Designing a minibinder for a Providencia phage-related protein

The target is a putative DNA-binding phage-related protein from Providencia. The site covers the beginning of the chain shown, where loops and helices present several leucines among charged side chains.

Target sequence: MKNDDLALVSLADLKAELLQDNEVQQRYLELQVRKALIYDLKSARIAKKLTQSQVADRMHTQKQNVSRLEQGEFDPKLGTLLKYAEAVGGRITVDFSQK

Starting binder, a helical chain of 84 residues: GVYAAAVAHVREFTKNPDPNAAEVEGFFAELGRILRRYADSVREQLDLMARVIRHLSKHYPKNSDAFYVLAEQLAKLEEDFASQ

Predicted complex (target, then binder):
């Protein structure tokens, strides 16, 4: 066992090793879903050629709060996500259909 | 070099048998600073980060706060690789 050395590992192998644990897998999936949602919201803002300041104005908040939201590094309140979606002309819904 | 600095940082941290989440997050923040200062490339930074995450995943029990933080670090690492 290599207790003192940092063994070489690829991202793919690391991911496979860590995600064998069901709790780790569940947490990882939750983080990925959050990041995907934020990515879609940011993409909608960019597609409509809106600045962070313009979105913040529509949300009745400061630009810094929009910037932090778009970085995706925290778990935002649901109300904040809903206001952002409305500000960029969208809505968040739950889809129960099969695809 | 950067490898030796990373190993030294890991060895010092693993003297703590039961770190809490804040201590693990602080470890990764300091590791990030070390890698940015001493690594020759962004690729080397990311490769060493992967090695450290794997090492800690084998060092700490699955029910520890250290292990819990590793899922977050894996997700961040994956994002950083994608931005290359």
């Amino acid at each position: 066992m290599k207790n003192d050395d940092l063994a070489l590992v690829s991202l793919a192998d690391l991911k496979a090793e860590l995600l064998q644990d069901n709790e780790v897998q569940q947490r990882y999936l939750e983080l990925q879903v959050r990041k995907a949602l934020i990515y879609d919201l940011k993409s909608a803002r960019i597609a409509k050629k809106l600045t962070q300041s313009q979105v913040a104005d529509r949300m009745h908040t400061q630009k810094q709060n929009v910037s932090r939201l778009e970085q995706g590094e925290f778990d935002p309140k649901l109300g904040t996500l809903l206001k952002y979606a409305e500000a960029v002309g969208g809505r968040i819904t739950v889809d129960f259909s099969q695809k | 070099g950067v490898y030796a600095a990373a190993v030294a940082h890991v060895r010092e941290f693993t003297k703590n048998p039961d770190p809490n989440a804040a201590e693990v997050e602080g470890f990764f923040a300091e590791l990030g600073r070390i890698l940015r200062r001493y690594a020759d490339s962004v690729r080397e930074q990311l490769d060493l980060m992967a090695r450290v995450i794997r090492h800690l995943s084998k060092h700490y029990p699955k029910n520890s706060d250290a292990f819990y933080v590793l899922a977050e670090q894996l997700a961040k690492l994956e994002e950083d690789f994608a931005s290359q």

All structures and outcomes here are computed, not measured. Each design is built from and compared with the best so far, called the reference.

1. Does binding survive aspartate in place of Ile53 intact? No, predicted binding weakens sharply. Ile53, on binder helix 3, rests against target Leu14, and a negative charge is probably costly beside that nonpolar side chain. The variant has no reliable bound pose, so this explanation rests on the old contact.

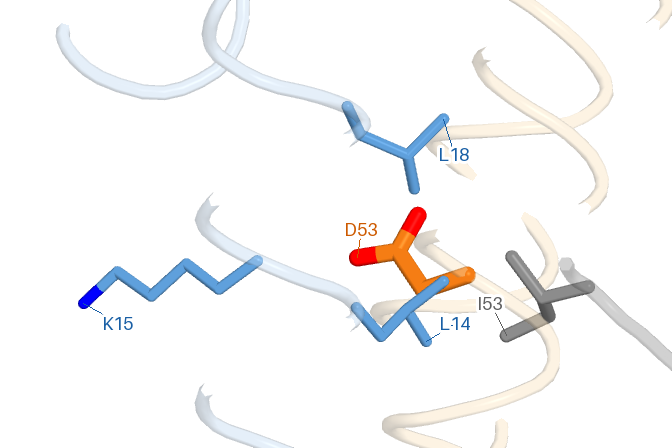
Aspartate (orange) in place of Ile53 (gray) is overlaid on the reference pose, with target Leu14, Lys15 and Leu18 in blue. Each close-up shows one of several predicted models, with close polar atoms joined by dashes; the discussion ignores those that don't recur across predictions.

2. What's the verdict on serine in place of Ala50 with leucine in place of Arg51? Unfavourable, with much weaker predicted binding. On helix 3, Ala50 grazes target Val9 and Leu14, while Arg51 lies along target Leu6, Ala7 and Leu8. Added polarity at 50 or shorter reach at 51 could be responsible.

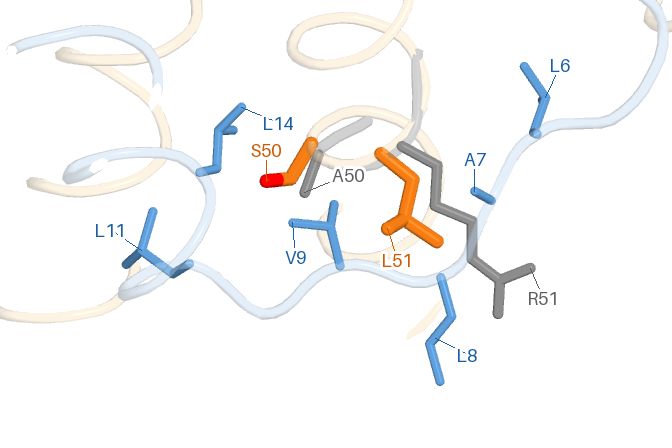
Serine at 50 and leucine at 51 are overlaid on the reference pose, with target Leu6 through Val9 and Leu14.

3. Does the design with leucine in place of Glu78 outperform the reference? No, it is predicted to underperform. Glu78, on helix 4, touches target Leu11, forms a salt bridge with target Lys15 and hydrogen-bonds to target Tyr28. A leucine side chain can make neither polar interaction, which likely explains the loss.

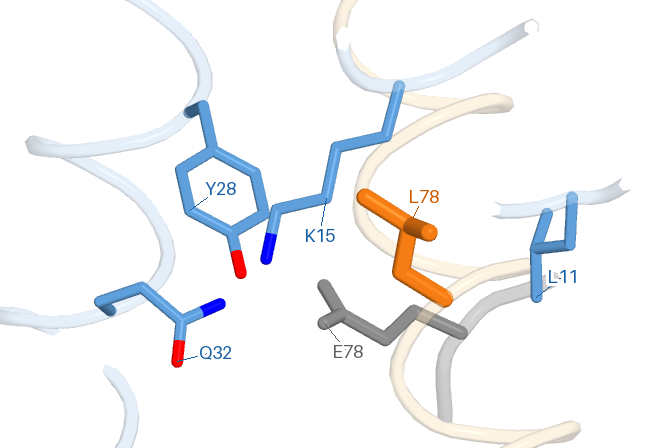
Leucine in place of Glu78 is shown with target Leu11, Lys15 and Tyr28.

4. With isoleucine in place of Tyr3 and tryptophan in place of Arg51, does the design bind less or more avidly? Less avidly, by prediction. Both original residues contact target Leu6, and Tyr3, on helix 1, also hydrogen-bonds to its backbone. Isoleucine lacks tyrosine's hydroxyl, and rigid tryptophan may fit the loop less well than flexible arginine, but their effects cannot be separated.

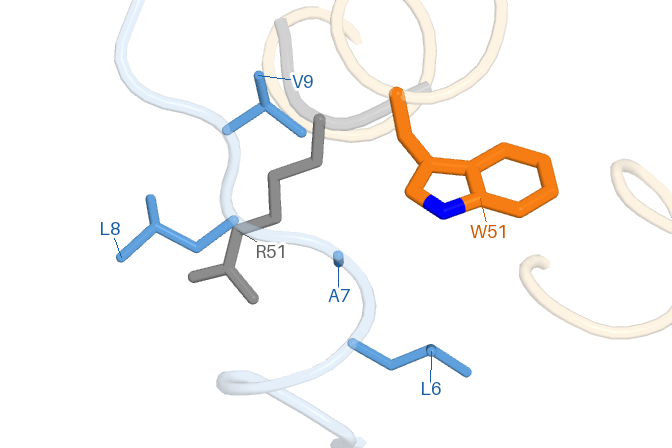
Tryptophan in place of Arg51 is shown with target Leu6 through Val9.

5. Is phenylalanine in place of Val10, together with histidine in place of Ala50, predicted to be an improvement? No, it is a large step backward. Val10, on helix 1, only brushes target Leu6, as Ala50 does target Val9 and Leu14. Light contact need not mean spare room, and either ring may crowd the interface or the binder's own fold.

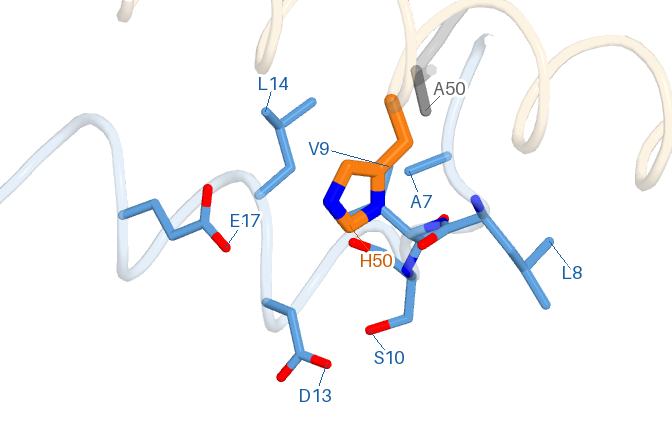
Histidine in place of Ala50 is overlaid on the reference pose, with target Val9, Asp13 and Leu14.

6. Would valine in place of Arg51 leave binding unaffected? No, binding is expected to drop. Short, branched valine probably cannot span target Leu6, Ala7 and Leu8 as arginine does. This single edit suggests that nonpolar character alone is not enough here.

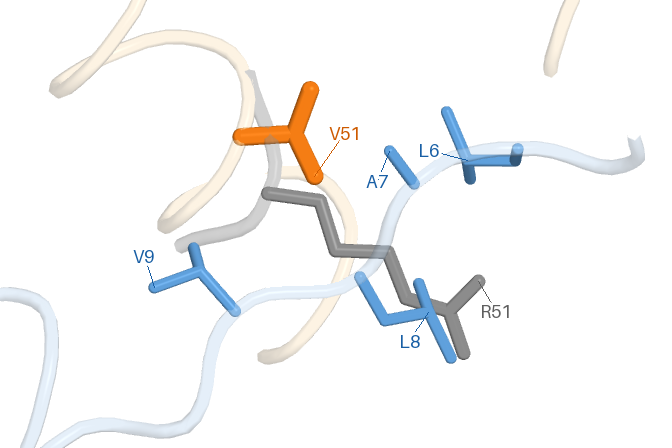
Valine in place of Arg51 is shown with target Leu6 through Val9.

7. Does binding hold up with phenylalanine in place of Arg54 and glutamate in place of Ala75? No, it weakens in the model. Arg54, on helix 3, lies against target Val9 and Leu14 and makes a salt bridge to target Glu17, which phenylalanine cannot form. Ala75, on helix 4, hydrogen-bonds through its backbone to target Lys35. The lost bridge is a plausible cause, though glutamate may contribute.

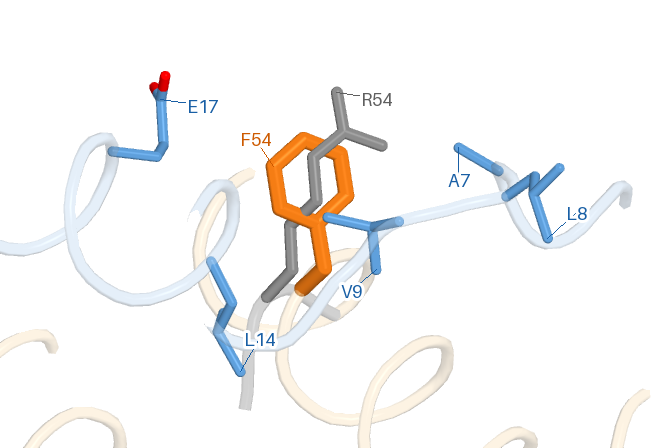
Phenylalanine in place of Arg54 is shown with target Val9, Leu14 and Glu17.

8. What's the verdict on phenylalanine in place of Val52? Unfavourable, with weaker computed binding. Val52, on helix 3, already sits against target Leu6. Both side chains are nonpolar, so the ring's size or shape is the likely problem.

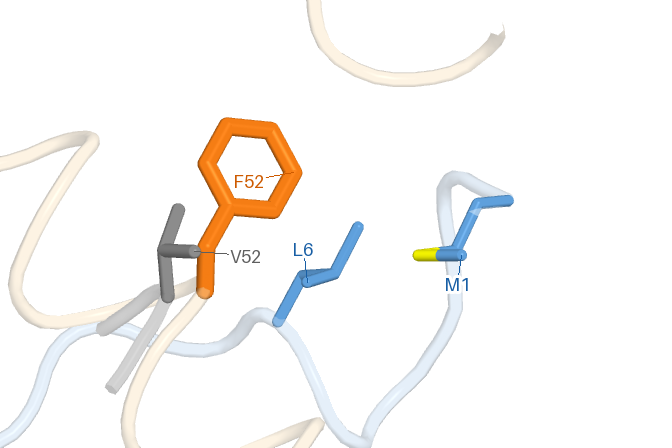
Phenylalanine in place of Val52 is shown with target Met1 and Leu6.

9. Does the design with tryptophan in place of Ala6 outperform the reference? No, its predicted binding falls short. Ala6, on helix 1, scarcely reaches target Leu6. The large ring might disturb nearby packing, but without a dependable pose the contacts do not settle the cause.

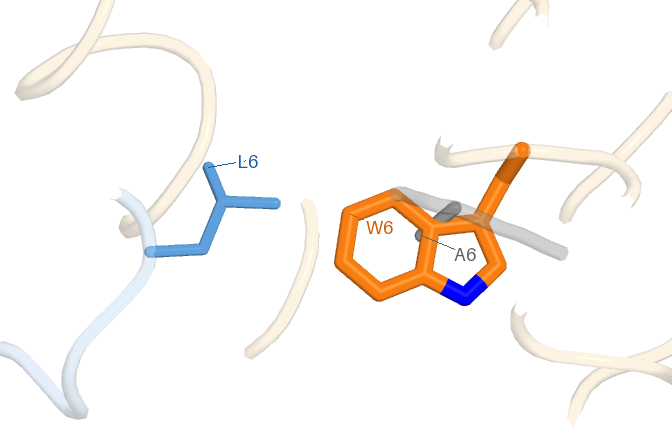
Tryptophan in place of binder Ala6 is shown with target Leu6.

10. With glutamine in place of Ile53, does the design bind less or more avidly? Far less avidly, according to the prediction. Neutral glutamine fares poorly just as aspartate does, so charge cannot be the whole explanation. The position facing target Leu14 appears to need a nonpolar side chain.

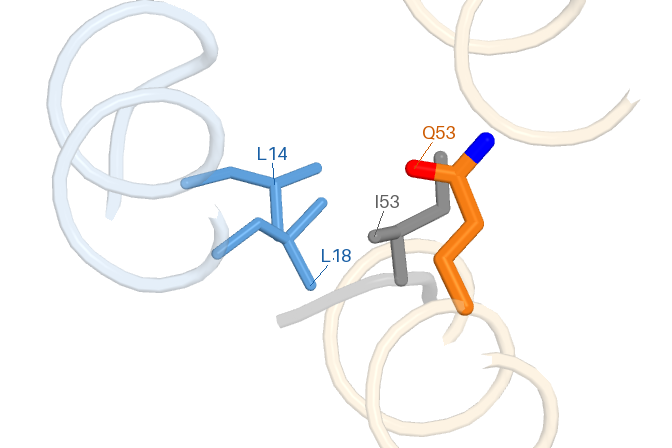
Glutamine in place of Ile53 is shown with target Leu14 and Leu18.

11. Is phenylalanine in place of Arg51, with serine in place of His55, predicted to be an improvement? No, it is a step backward. Both original helix 3 residues press against target Leu6. Serine may be too short to reach it, and phenylalanine may follow the loop poorly. Either edit could account for the decline.

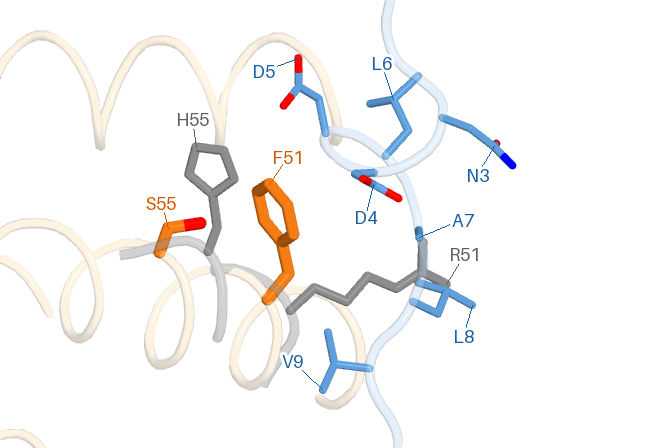
Phenylalanine at 51 and serine at 55 are shown with target Asn3 through Val9.

12. Would leucine in place of Ala6 leave binding unaffected? No, modelled binding drops, and the starting design remains the reference. Like tryptophan, leucine adds bulk where alanine only skims target Leu6. Together, the two results suggest that this position suits a small residue.

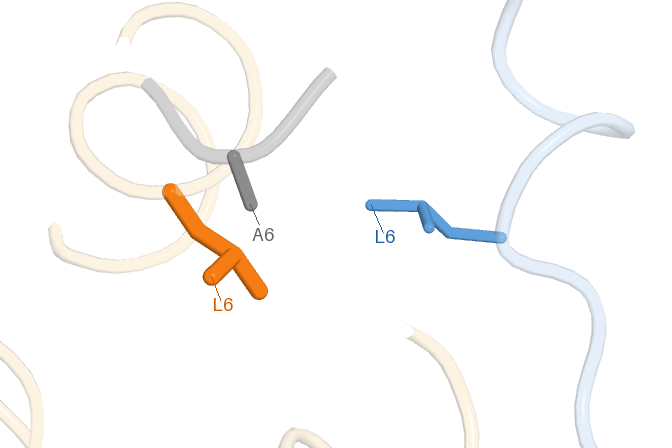
Leucine in place of binder Ala6 is shown with target Leu6.

13. Does binding survive arginine in place of Lys58 and glutamine in place of Tyr68? Yes, and it is predicted to improve. On helix 3, Lys58 hardly meets target Glu17, whereas Arg58 forms a salt bridge with it. On helix 4, position 68 trades packing against target Arg27 for a hydrogen bond to target Glu23. Binder Arg54 also gains a hydrogen bond to the backbone of target Leu8, and binder Phe67 a contact with target Asp21. Better pairing with the target's acidic residues may explain the gain, though neither edit is tested alone. Both carry forward into the new reference.

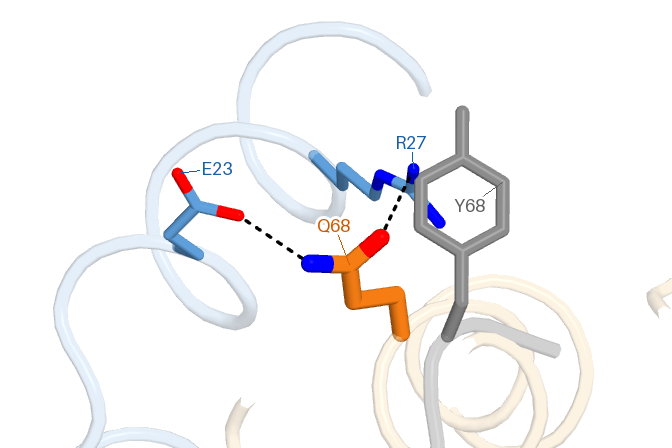
Glutamine in place of Tyr68 is shown with target Glu23 and Arg27.

14. What's the verdict on valine in place of Arg11 with threonine in place of Glu78? Unfavourable, with far weaker predicted binding. In the reference, Arg11 on helix 1 leans on target Met1, while Glu78 bonds to target Lys15 and Tyr28. Both replacements are shorter and uncharged. Losing Glu78's polar contacts probably hurts, as in design 3, but valine may share the blame.

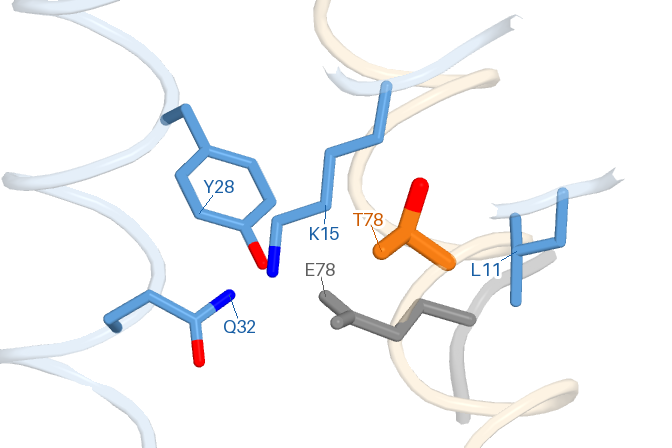
Threonine in place of Glu78 is overlaid on the reference pose, with target Leu11, Lys15 and Tyr28.

15. Does the design with glutamate in place of Ala75 and leucine in place of Phe81 outperform the reference? No, it is predicted to underperform by a wide margin. On helix 4, Ala75 now nestles against target Tyr28 and Leu31, and Phe81 covers target Leu11. Glutamate may be too large and polar for its spot, or leucine may offer too little surface.

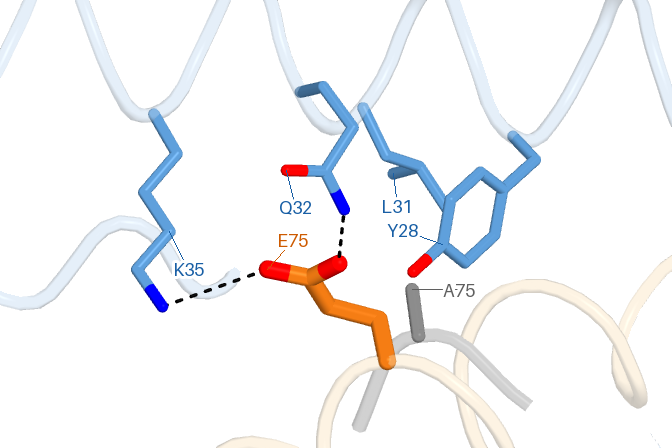
Glutamate in place of Ala75 is shown with target Tyr28, Leu31 and Lys35.

16. With glycine in place of Phe67 and lysine in place of Gln68, does the design bind less or more avidly? More avidly in the model, so both edits join the reference. Phe67 contacts target Asp21 and Val24, while glycine keeps only a faint touch on Val24. Lys68 gives up the hydrogen bond to target Glu23 and lies against target Arg27. Binder Lys62 now reaches target Asp21 and Val24, perhaps using space freed by the ring. These mixed changes do not clearly explain the gain.

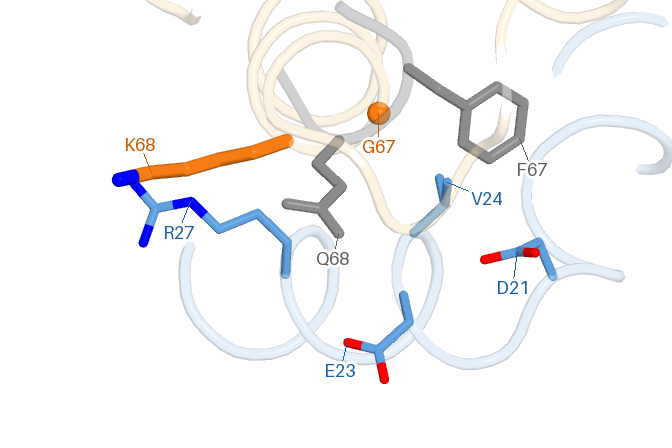
Glycine at 67 and lysine at 68 are shown with target Asp21, Glu23, Val24 and Arg27.

17. Is lysine in place of Gly67 predicted to be an improvement? Yes, and it becomes the reference. Lys67 lies against target Val24 and forms salt bridges with target Asp21 and Glu23. Binder Ser64 gains a hydrogen bond to the same Glu23, while binder Lys62 loses its contacts with target Asp21 and Val24. Lysine likely suits this patch because its carbon chain meets the valine and its positive tip meets both acids.

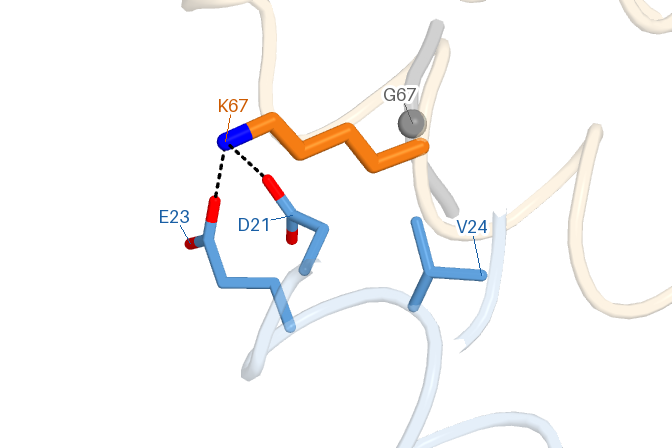
Lysine in place of Gly67 is shown with target Asp21, Glu23 and Val24.

Design 17 is the best overall, with a confidently modelled interface and far better predicted binding than the start. It carries arginine in place of Lys58 and lysines in place of Phe67 and Tyr68.

Final sequence: GVYAAAVAHVREFTKNPDPNAAEVEGFFAELGRILRRYADSVREQLDLMARVIRHLSRHYPKNSDAKKVLAEQLAKLEEDFASQ

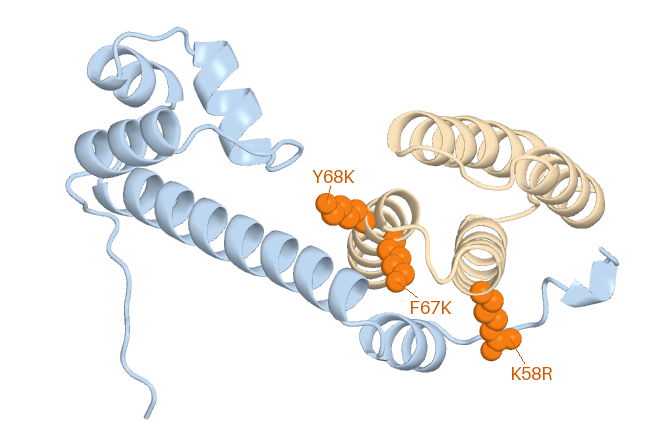
The final complex shows the target in pale blue and the binder in pale orange, with side chains changed from the start as orange spheres.

The predictions favor a binder that covers the target's leucines and matches the charges around them. Binder Tyr3, Val7, Arg51, Val52 and His55 surround target Leu6, with the long side chains of Arg51 and Arg54 lying along the target's loop, where both residues hydrogen-bond to its backbone. Position 53 favors a nonpolar residue against target Leu14. Binder Leu74, Leu77 and Phe81 extend the nonpolar surface, although none is tested alone.

The favored charge pattern puts positive side chains at binder 58, facing target Glu17, and at 67, facing target Asp21 and Glu23. Glutamate suits 78, opposite target Lys15 and Tyr28, and the unedited binder Glu72 and Glu79 pair with target Arg27 and Lys35. The preference at 68 remains unclear.

The predictions argue against polar residues at 53, added bulk at 6 or 52, and replacing Arg51 or Glu78. They also lean toward keeping alanine at 50 and 75, though that evidence comes only from paired edits.